Interviewer: The target is an archaeal acylphosphatase: MQHVKLIASGRVQNVGFRDFVCRIASSLSLVGYAKNLPDGTVEIVAEGSEAGIAQLQKRVSSIRLALGISVSSLEVAEKKKLAKPHYASFGVKY

The starting minibinder is: SLEEELEEAEDEFSEEMQEAISRAYKALPGSLSKEFKKRILGAMIDIYLAGLNKFEAAKEEILNQ

The two are predicted to dock like this:
């Protein structure tokens, strides 16, 4: 299984973005979290299949402005292989 | 290629569904509470995400024939 850390930039804090990410990740059977960072970005840690993580990246990058959300970039900050997941579900982390 | 054409159709499905959800959400009665509006939005998003997952599954099956 794969572990990835993504950094989302744009209009992503205080606009319901983390809730969207949680819905997407859960629908793909991924575990991990979405967390606001002090610099205005959102950290997304996701663990699961390589295919599920690729779809997460695609869907997060393609979110339209239904609720004022705008993702200007989605950077892969870390990627590694795991034998066992670190999380039991996907949730908002504070 | 067939794979590229299926990916383009999936992207169009995704874009049109998100636009439709946005329009439907904006059309909800002003008399509904914000909480109820959010519940309806969540339901529409969940159906859309399930649709994307089914599209991907069908695409993979076709491409593996």
């Amino acid at each position: 299984m794969q572990h990835v850390k993504l950094i989302a930039s744009g209009r992503v804090q205080n606009v319901g973005f983390r809730d969207f990410v949680c819905r997407i990740a859960s629908s793909l059977s991924l575990v991990g979290y979405a967390k606001n960072l002090p610099d205005g970005t959102v950290e997304i840690v996701a663990e699961g299949s390589e295919a599920g993580i690729a779809q997460l990246q695609k869907r997060v990058s393609s979110i339209r402005l239904a609720l004022g959300i705008s993702v200007s970039s989605l950077e892969v900050a870390e990627k590694k292989k795991l034998a066992k997941p670190h999380y039991a579900s996907f949730g908002v982390k504070y | 290629s067939l794979e590229e054409e299926l990916e383009e159709a999936e992207d169009e499905f995704s874009e049109e569904m998100q636009e439709a959800i946005s329009r439907a959400y904006k059309a909800l009665p002003g008399s509904l509470s914000k909480e109820f509006k959010k519940r309806i939005l969540g339901a529409m998003i969940d159906i859309y995400l399930a649709g994307l997952n089914k599209f991907e599954a069908a695409k993979e099956e076709i491409l593996n024939q």

Designer: Every structure and binding effect we discuss is a computational prediction, not a measurement.

Interviewer: The first round is p.Gln18Lys/p.Gly42Asp. Binder Gln18, on helix 1, hydrogen-bonds to the backbone of target Arg64, while Gly42, on helix 2, grazes target Arg23. Do these mutations strengthen binding?

Designer: No, predicted binding gets far weaker, with no reliable placement on the target. A lost hydrogen bond or crowding at position 42 could be responsible. The starting design remains our template.

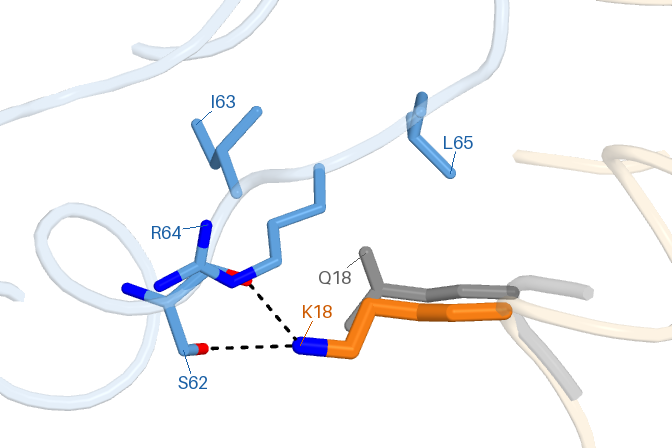
Binder p.Gln18Lys is shown with the old side chain gray, the new one orange, and target Ser62, Ile63, Arg64 and Leu65 blue. Only one of the repeated predictions is pictured each time, with dashes for its possible hydrogen bonds; some don't hold up in repeat predictions, and the text doesn't count them.

Interviewer: Binder Asp46 forms a salt bridge with target Arg23, and binder Asn53 hydrogen-bonds to target Arg59 and the Ser27 backbone. How does p.Asp46Asn/p.Asn53Arg fare against the template?

Designer: It fares worse in the prediction, and its docking is uncertain. Removing a negative charge and adding a positive one probably suits these target arginines poorly.

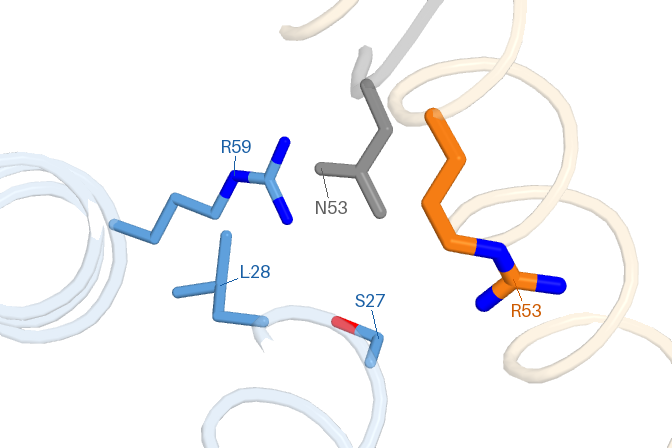
Binder p.Asn53Arg appears with target Ser27, Leu28 and Arg59.

Interviewer: Binder Leu41 rests against target Leu67. Does p.Leu41Ile/p.Asn53Trp, which also replaces that hydrogen-bonding asparagine, make a weaker binder?

Designer: Yes, far weaker as modelled, without a dependable bound arrangement. Tryptophan probably cannot reproduce the asparagine's bonds, though isoleucine's different branching may also matter.

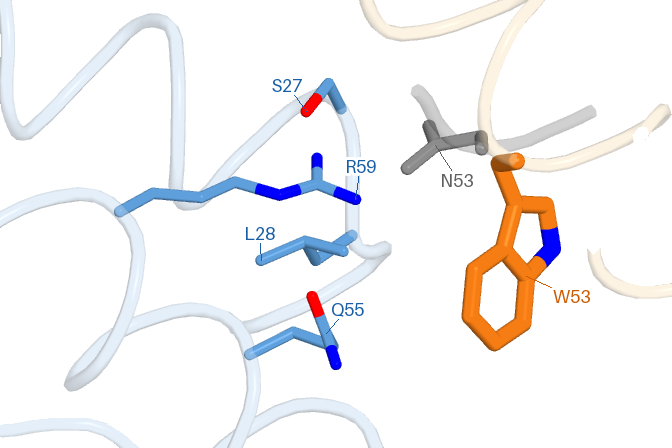
Binder p.Asn53Trp is overlaid on the template's pose beside target Ser27, Leu28, Gln55 and Arg59.

Interviewer: Would ordering p.Gly42Tyr/p.Asn53Ile give me a better binder? It replaces the glycine beside target Arg23 and the asparagine linking target Ser27 and Arg59.

Designer: No, a worse one is predicted, and where it sits is unclear. Isoleucine's side chain cannot hydrogen-bond, and tyrosine may need more room than is available.

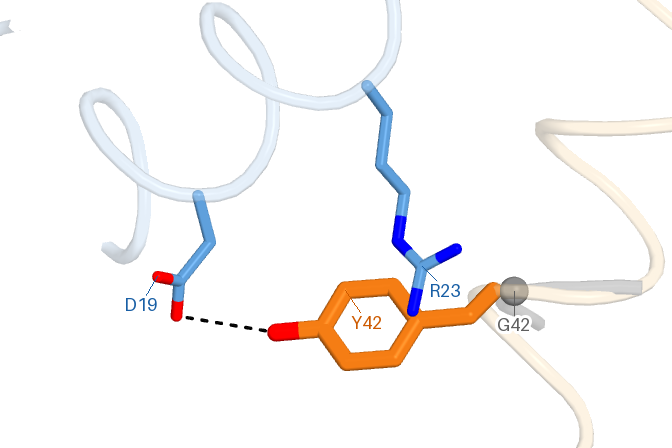
Binder p.Gly42Tyr is drawn with target Asp19 and Arg23.

Interviewer: Binder Lys38 has no lasting target contact, and binder Leu52 leans on target Arg59. Say we engineer in p.Lys38Phe/p.Leu52Trp. Gain, loss, or no real change?

Designer: No real change in computed binding, so the template stays. Phe38 reaches target Leu67, Trp52 still meets target Arg59, and binder Ile45 picks up target Arg23. However, binder Lys59 approaches target Lys58, and their repulsion may offset the added packing.

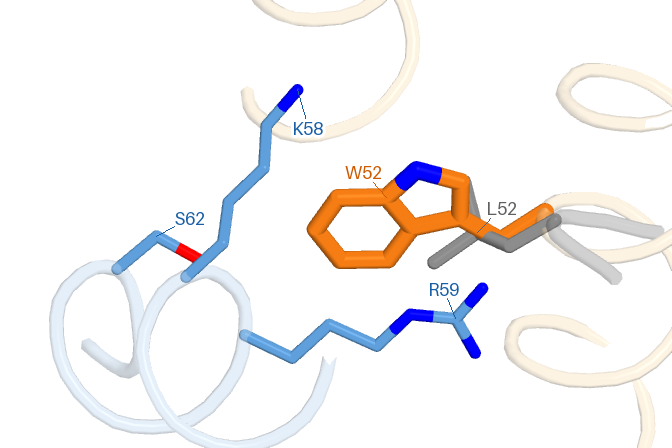
Binder p.Leu52Trp appears with target Lys58, Arg59 and Ser62.

Interviewer: Does p.Gly42Gln/p.Leu52Glu, changing the neighbours of target Arg23 and Arg59 respectively, strengthen the binder's hold?

Designer: No, predicted binding gets much weaker, and no trustworthy complex emerges. Glutamate could in principle pair with arginine, but losing leucine's packing or enlarging position 42 may cost more.

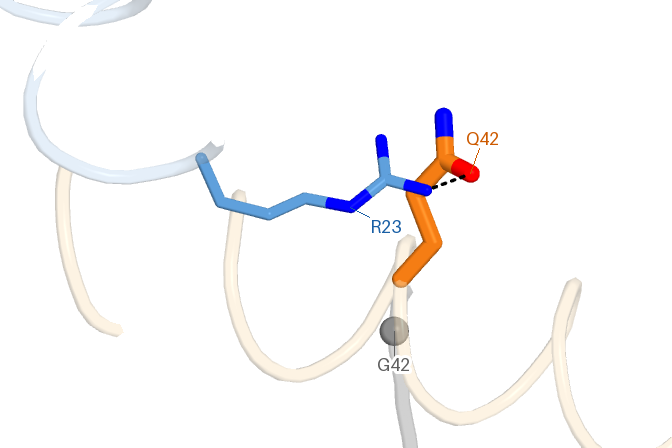
Binder p.Gly42Gln is shown beside target Arg23.

Interviewer: Binder Ile45 touches target Phe20, while binder Lys38 still lacks a steady partner. How does p.Lys38Phe/p.Ile45Met compare with the template?

Designer: It fares better in the prediction and becomes the template. Phe38 meets target Leu67, and Met45 spreads across target Phe20, Arg23 and Ile24. Binder Ser22 and Lys26 also settle against target Ala66, and binder Leu41 against target Phe20. Flexible methionine plausibly fits this largely hydrophobic patch well, although neither mutation appears alone.

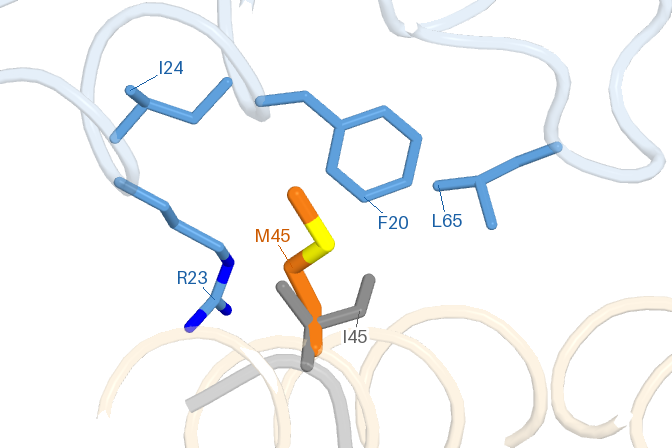
Binder p.Ile45Met is drawn with target Phe20, Arg23, Ile24 and Leu65.

Interviewer: In this template, binder Glu15 has no stable target contact, while binder Glu56 lies against target Gln55 and hydrogen-bonds to it. Does p.Glu15Arg/p.Glu56Trp make a weaker binder?

Designer: No, a stronger one as modelled, and both mutations carry forward. Arg15 finds no regular partner, but Trp56 covers target Leu28, Ala51 and Gln55. Binder Asn53 adds a hydrogen bond to target Ser27, which binder Leu49 stops touching. Burying nonpolar surface under the tryptophan ring is the likely benefit.

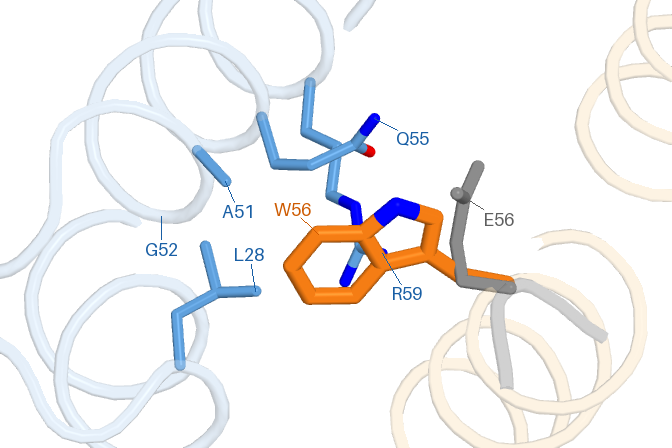
Binder p.Glu56Trp appears with target Leu28, Ala51, Gly52, Gln55 and Arg59.

Interviewer: Binder Glu10 forms a salt bridge with target Lys58, and binder Asn53 still bonds to target Ser27 and Arg59. Would ordering p.Glu10Tyr/p.Asn53Trp give me a better binder?

Designer: No, a far worse one is expected, with no convincing placement. Every variant replacing Asn53 has lost ground, suggesting that its compact amide matters, though another mutation always accompanies the change.

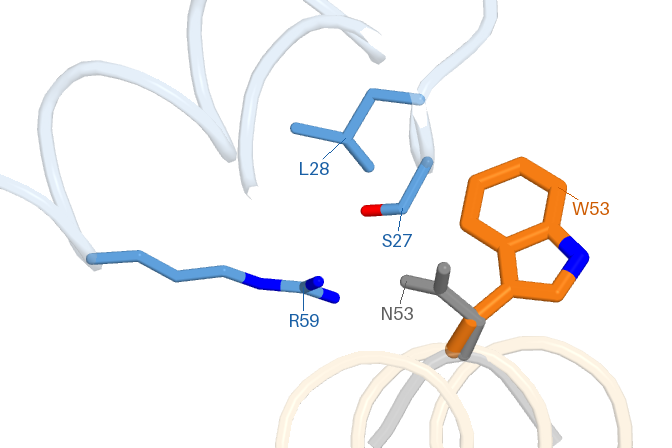
Binder p.Asn53Trp is superimposed on the template's pose near target Ser27, Leu28 and Arg59.

Interviewer: The backbone of binder Gly42 now hydrogen-bonds to target Arg23, and binder Trp56 covers target Leu28, Ala51 and Gln55. With p.Gly42Trp/p.Trp56Leu, is it gain, loss, or no real change?

Designer: A large predicted loss. Trp42 contacts target Asp19, Phe20 and Arg23, but its backbone bond is gone, and Leu56 retains only target Gln55. Binder Ser22 and Met45 lose target Ala66 and Arg23, respectively. Bulk at 42 may disturb the close fit while the smaller leucine leaves surface uncovered.

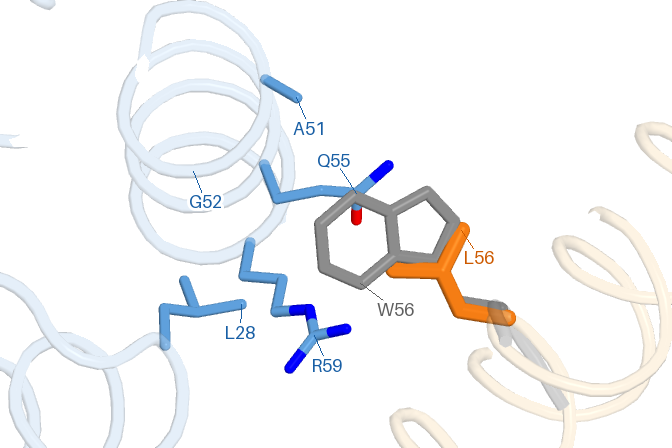
Binder p.Trp56Leu is shown with target Leu28, Ala51, Gly52, Gln55 and Arg59.

Interviewer: Neither Glu19 nor Gly51 of the binder consistently touches the target. Does p.Glu19Asp/p.Gly51Ala strengthen binding?

Designer: Yes, it strengthens predicted binding, and both join the template. Binder Asp19 forms a salt bridge with target Arg64, perhaps because the shorter side chain positions its charge better. Binder Ala51 makes no steady contact but may stabilize helix 2, since alanine favors helices more than glycine does.

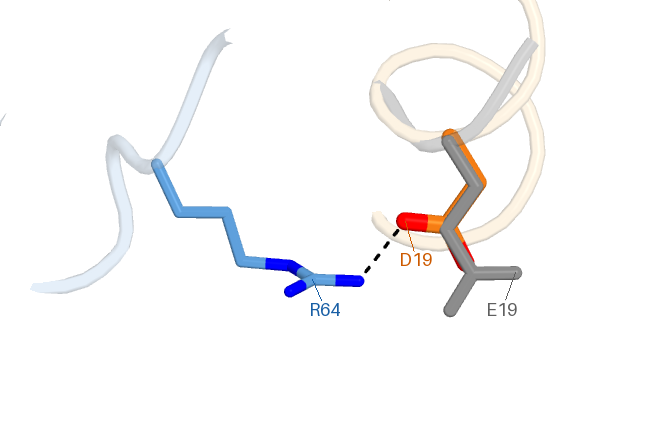
Binder p.Glu19Asp is drawn beside target Arg64.

Interviewer: Binder Glu10 pairs with target Lys58, while binder Ala58 has no regular target partner. How does p.Glu10Gln/p.Ala58Lys fare?

Designer: Better, by the prediction, making this the template. Gln10 trades the salt bridge for a hydrogen bond to target Gln55, and the binder's new Lys58 forms no lasting contact. The contacts alone don't explain the gain.

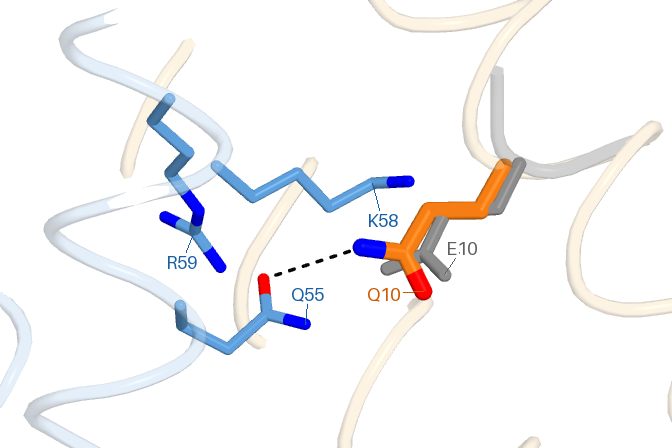
Binder p.Glu10Gln appears with target Gln55, Lys58 and Arg59.

Interviewer: Binder Glu7 now has a salt bridge to target Lys58, and binder Leu41 sits against target Phe20 and Leu67. Does p.Glu7Gln/p.Leu41Phe make a weaker binder?

Designer: Yes, much weaker as computed. Gln7 only brushes target Lys58. Phe41 keeps leucine's partners and adds target Leu65, but binder Ile21 loses that same residue. The missing charge pair, crowding by the ring, or both could explain it.

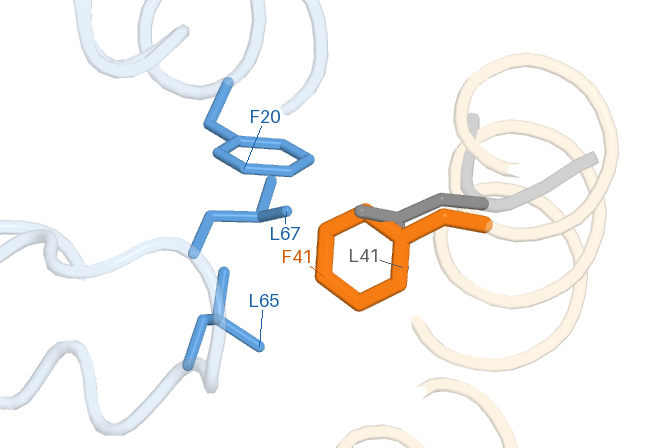
Binder p.Leu41Phe is shown with target Phe20, Leu65 and Leu67.

Interviewer: Binder Gln10 bonds to target Gln55, and binder Tyr25 rests on target Leu67. Would ordering p.Gln10Tyr/p.Tyr25Met improve on the template?

Designer: No, the prediction is a far worse binder. Tyr10 hydrogen-bonds to target Gln55 and Arg59 and lies along target Lys58, but Met25 scarcely reaches target Leu67. Losing the aromatic cover on that loop may outweigh the new bonds.

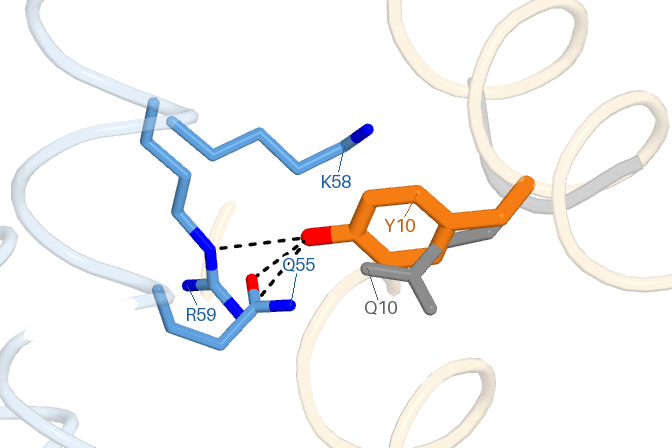
Binder p.Gln10Tyr is drawn with target Gln55, Lys58 and Arg59.

Interviewer: Say we introduce p.Tyr25Asn/p.Gly42Pro, replacing the ring on target Leu67 and the glycine bonded to target Arg23. Gain, loss, or no real change?

Designer: A large loss in modelled binding, with no reliable docking. Asparagine is probably too small and polar to cover the leucine, and proline may distort helix 2.

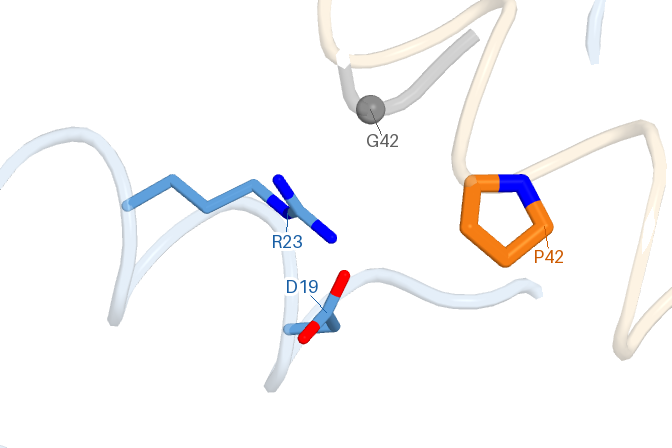
Binder p.Gly42Pro appears with target Asp19 and Arg23.

Interviewer: Binder Arg15 now lies against target Arg64, and binder Trp56 still covers target Leu28, Ala51 and Gln55. Does restoring both glutamates with p.Arg15Glu/p.Trp56Glu strengthen the hold?

Designer: No, predicted binding gets weaker this round, so the template stands. Glu15 has no steady partner, and Glu56 touches and bonds only to target Gln55. Binder Glu7 loses its salt bridge and Gln10 its hydrogen bond, while binder Lys59 nears the like-charged target Lys58. Binder Gln18 exchanges packing against target Arg64 for a bond to the target's Ser62 backbone. Losing the tryptophan's coverage probably contributes, but these mutations again change together.

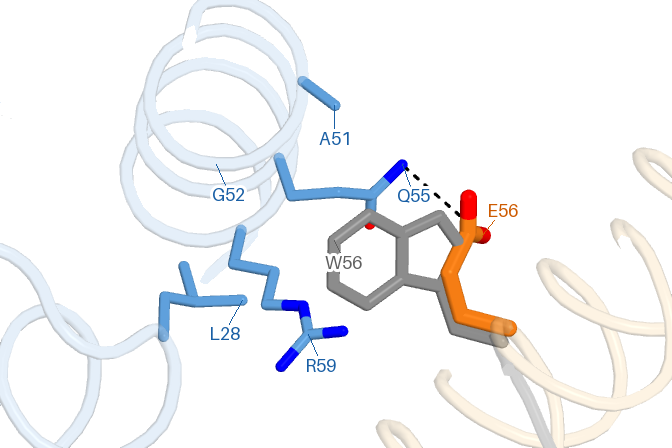
Binder p.Trp56Glu is shown with target Leu28, Ala51, Gly52, Gln55 and Arg59.

Interviewer: Which design comes out best overall?

Designer: The one carrying p.Glu10Gln/p.Glu15Arg/p.Glu19Asp/p.Lys38Phe/p.Ile45Met/p.Gly51Ala/p.Glu56Trp/p.Ala58Lys. It is predicted to bind far better than the start, with a confidently modelled interface.

Its sequence is: SLEEELEEAQDEFSREMQDAISRAYKALPGSLSKEFKFRILGAMMDIYLAALNKFWAKKEEILNQ

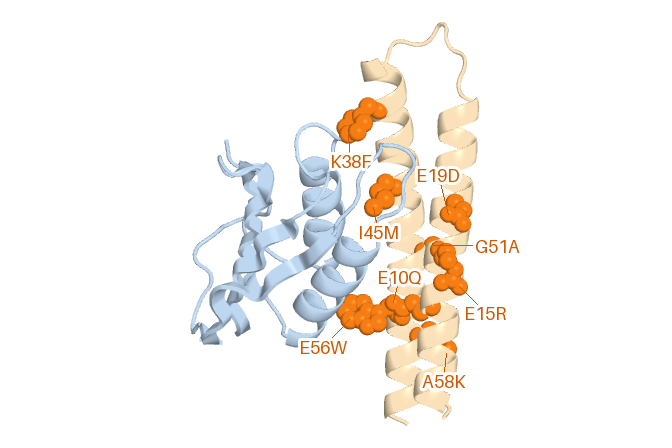
The whole complex shows the target pale blue and the binder pale orange, with side chains that differ from the start as orange spheres.

Interviewer: So what does this target want from a binder?

Designer: The predictions favor well-fitted hydrophobic side chains over target Phe20, Ile24 and the Leu65 to Leu67 loop. The binder supplies aromatic Tyr25 and Phe38, flexible Met45, and aliphatic Ile21, Leu41 and Leu49. Further along, binder Leu52 meets target Arg59, and a large ring at binder position 56 covers target Leu28 and Ala51.

Around that packing, they favor acidic binder residues facing the target's positive charges: Glu7 and Asp11 for target Lys58, Asp19 for target Arg64, and Asp46 for target Arg23. Binder amides supply hydrogen bonds, from Gln10 to target Gln55, Gln18 to the target's Arg64 backbone, and Asn53 to target Ser27 and Arg59.

Because the mutations come in pairs, individual preferences remain inferences. Still, the predictions argue against enlarging binder Gly42, replacing Asn53, or removing the rings at 25 and 56. They also disfavor bulky additions that win new contacts while established ones are lost.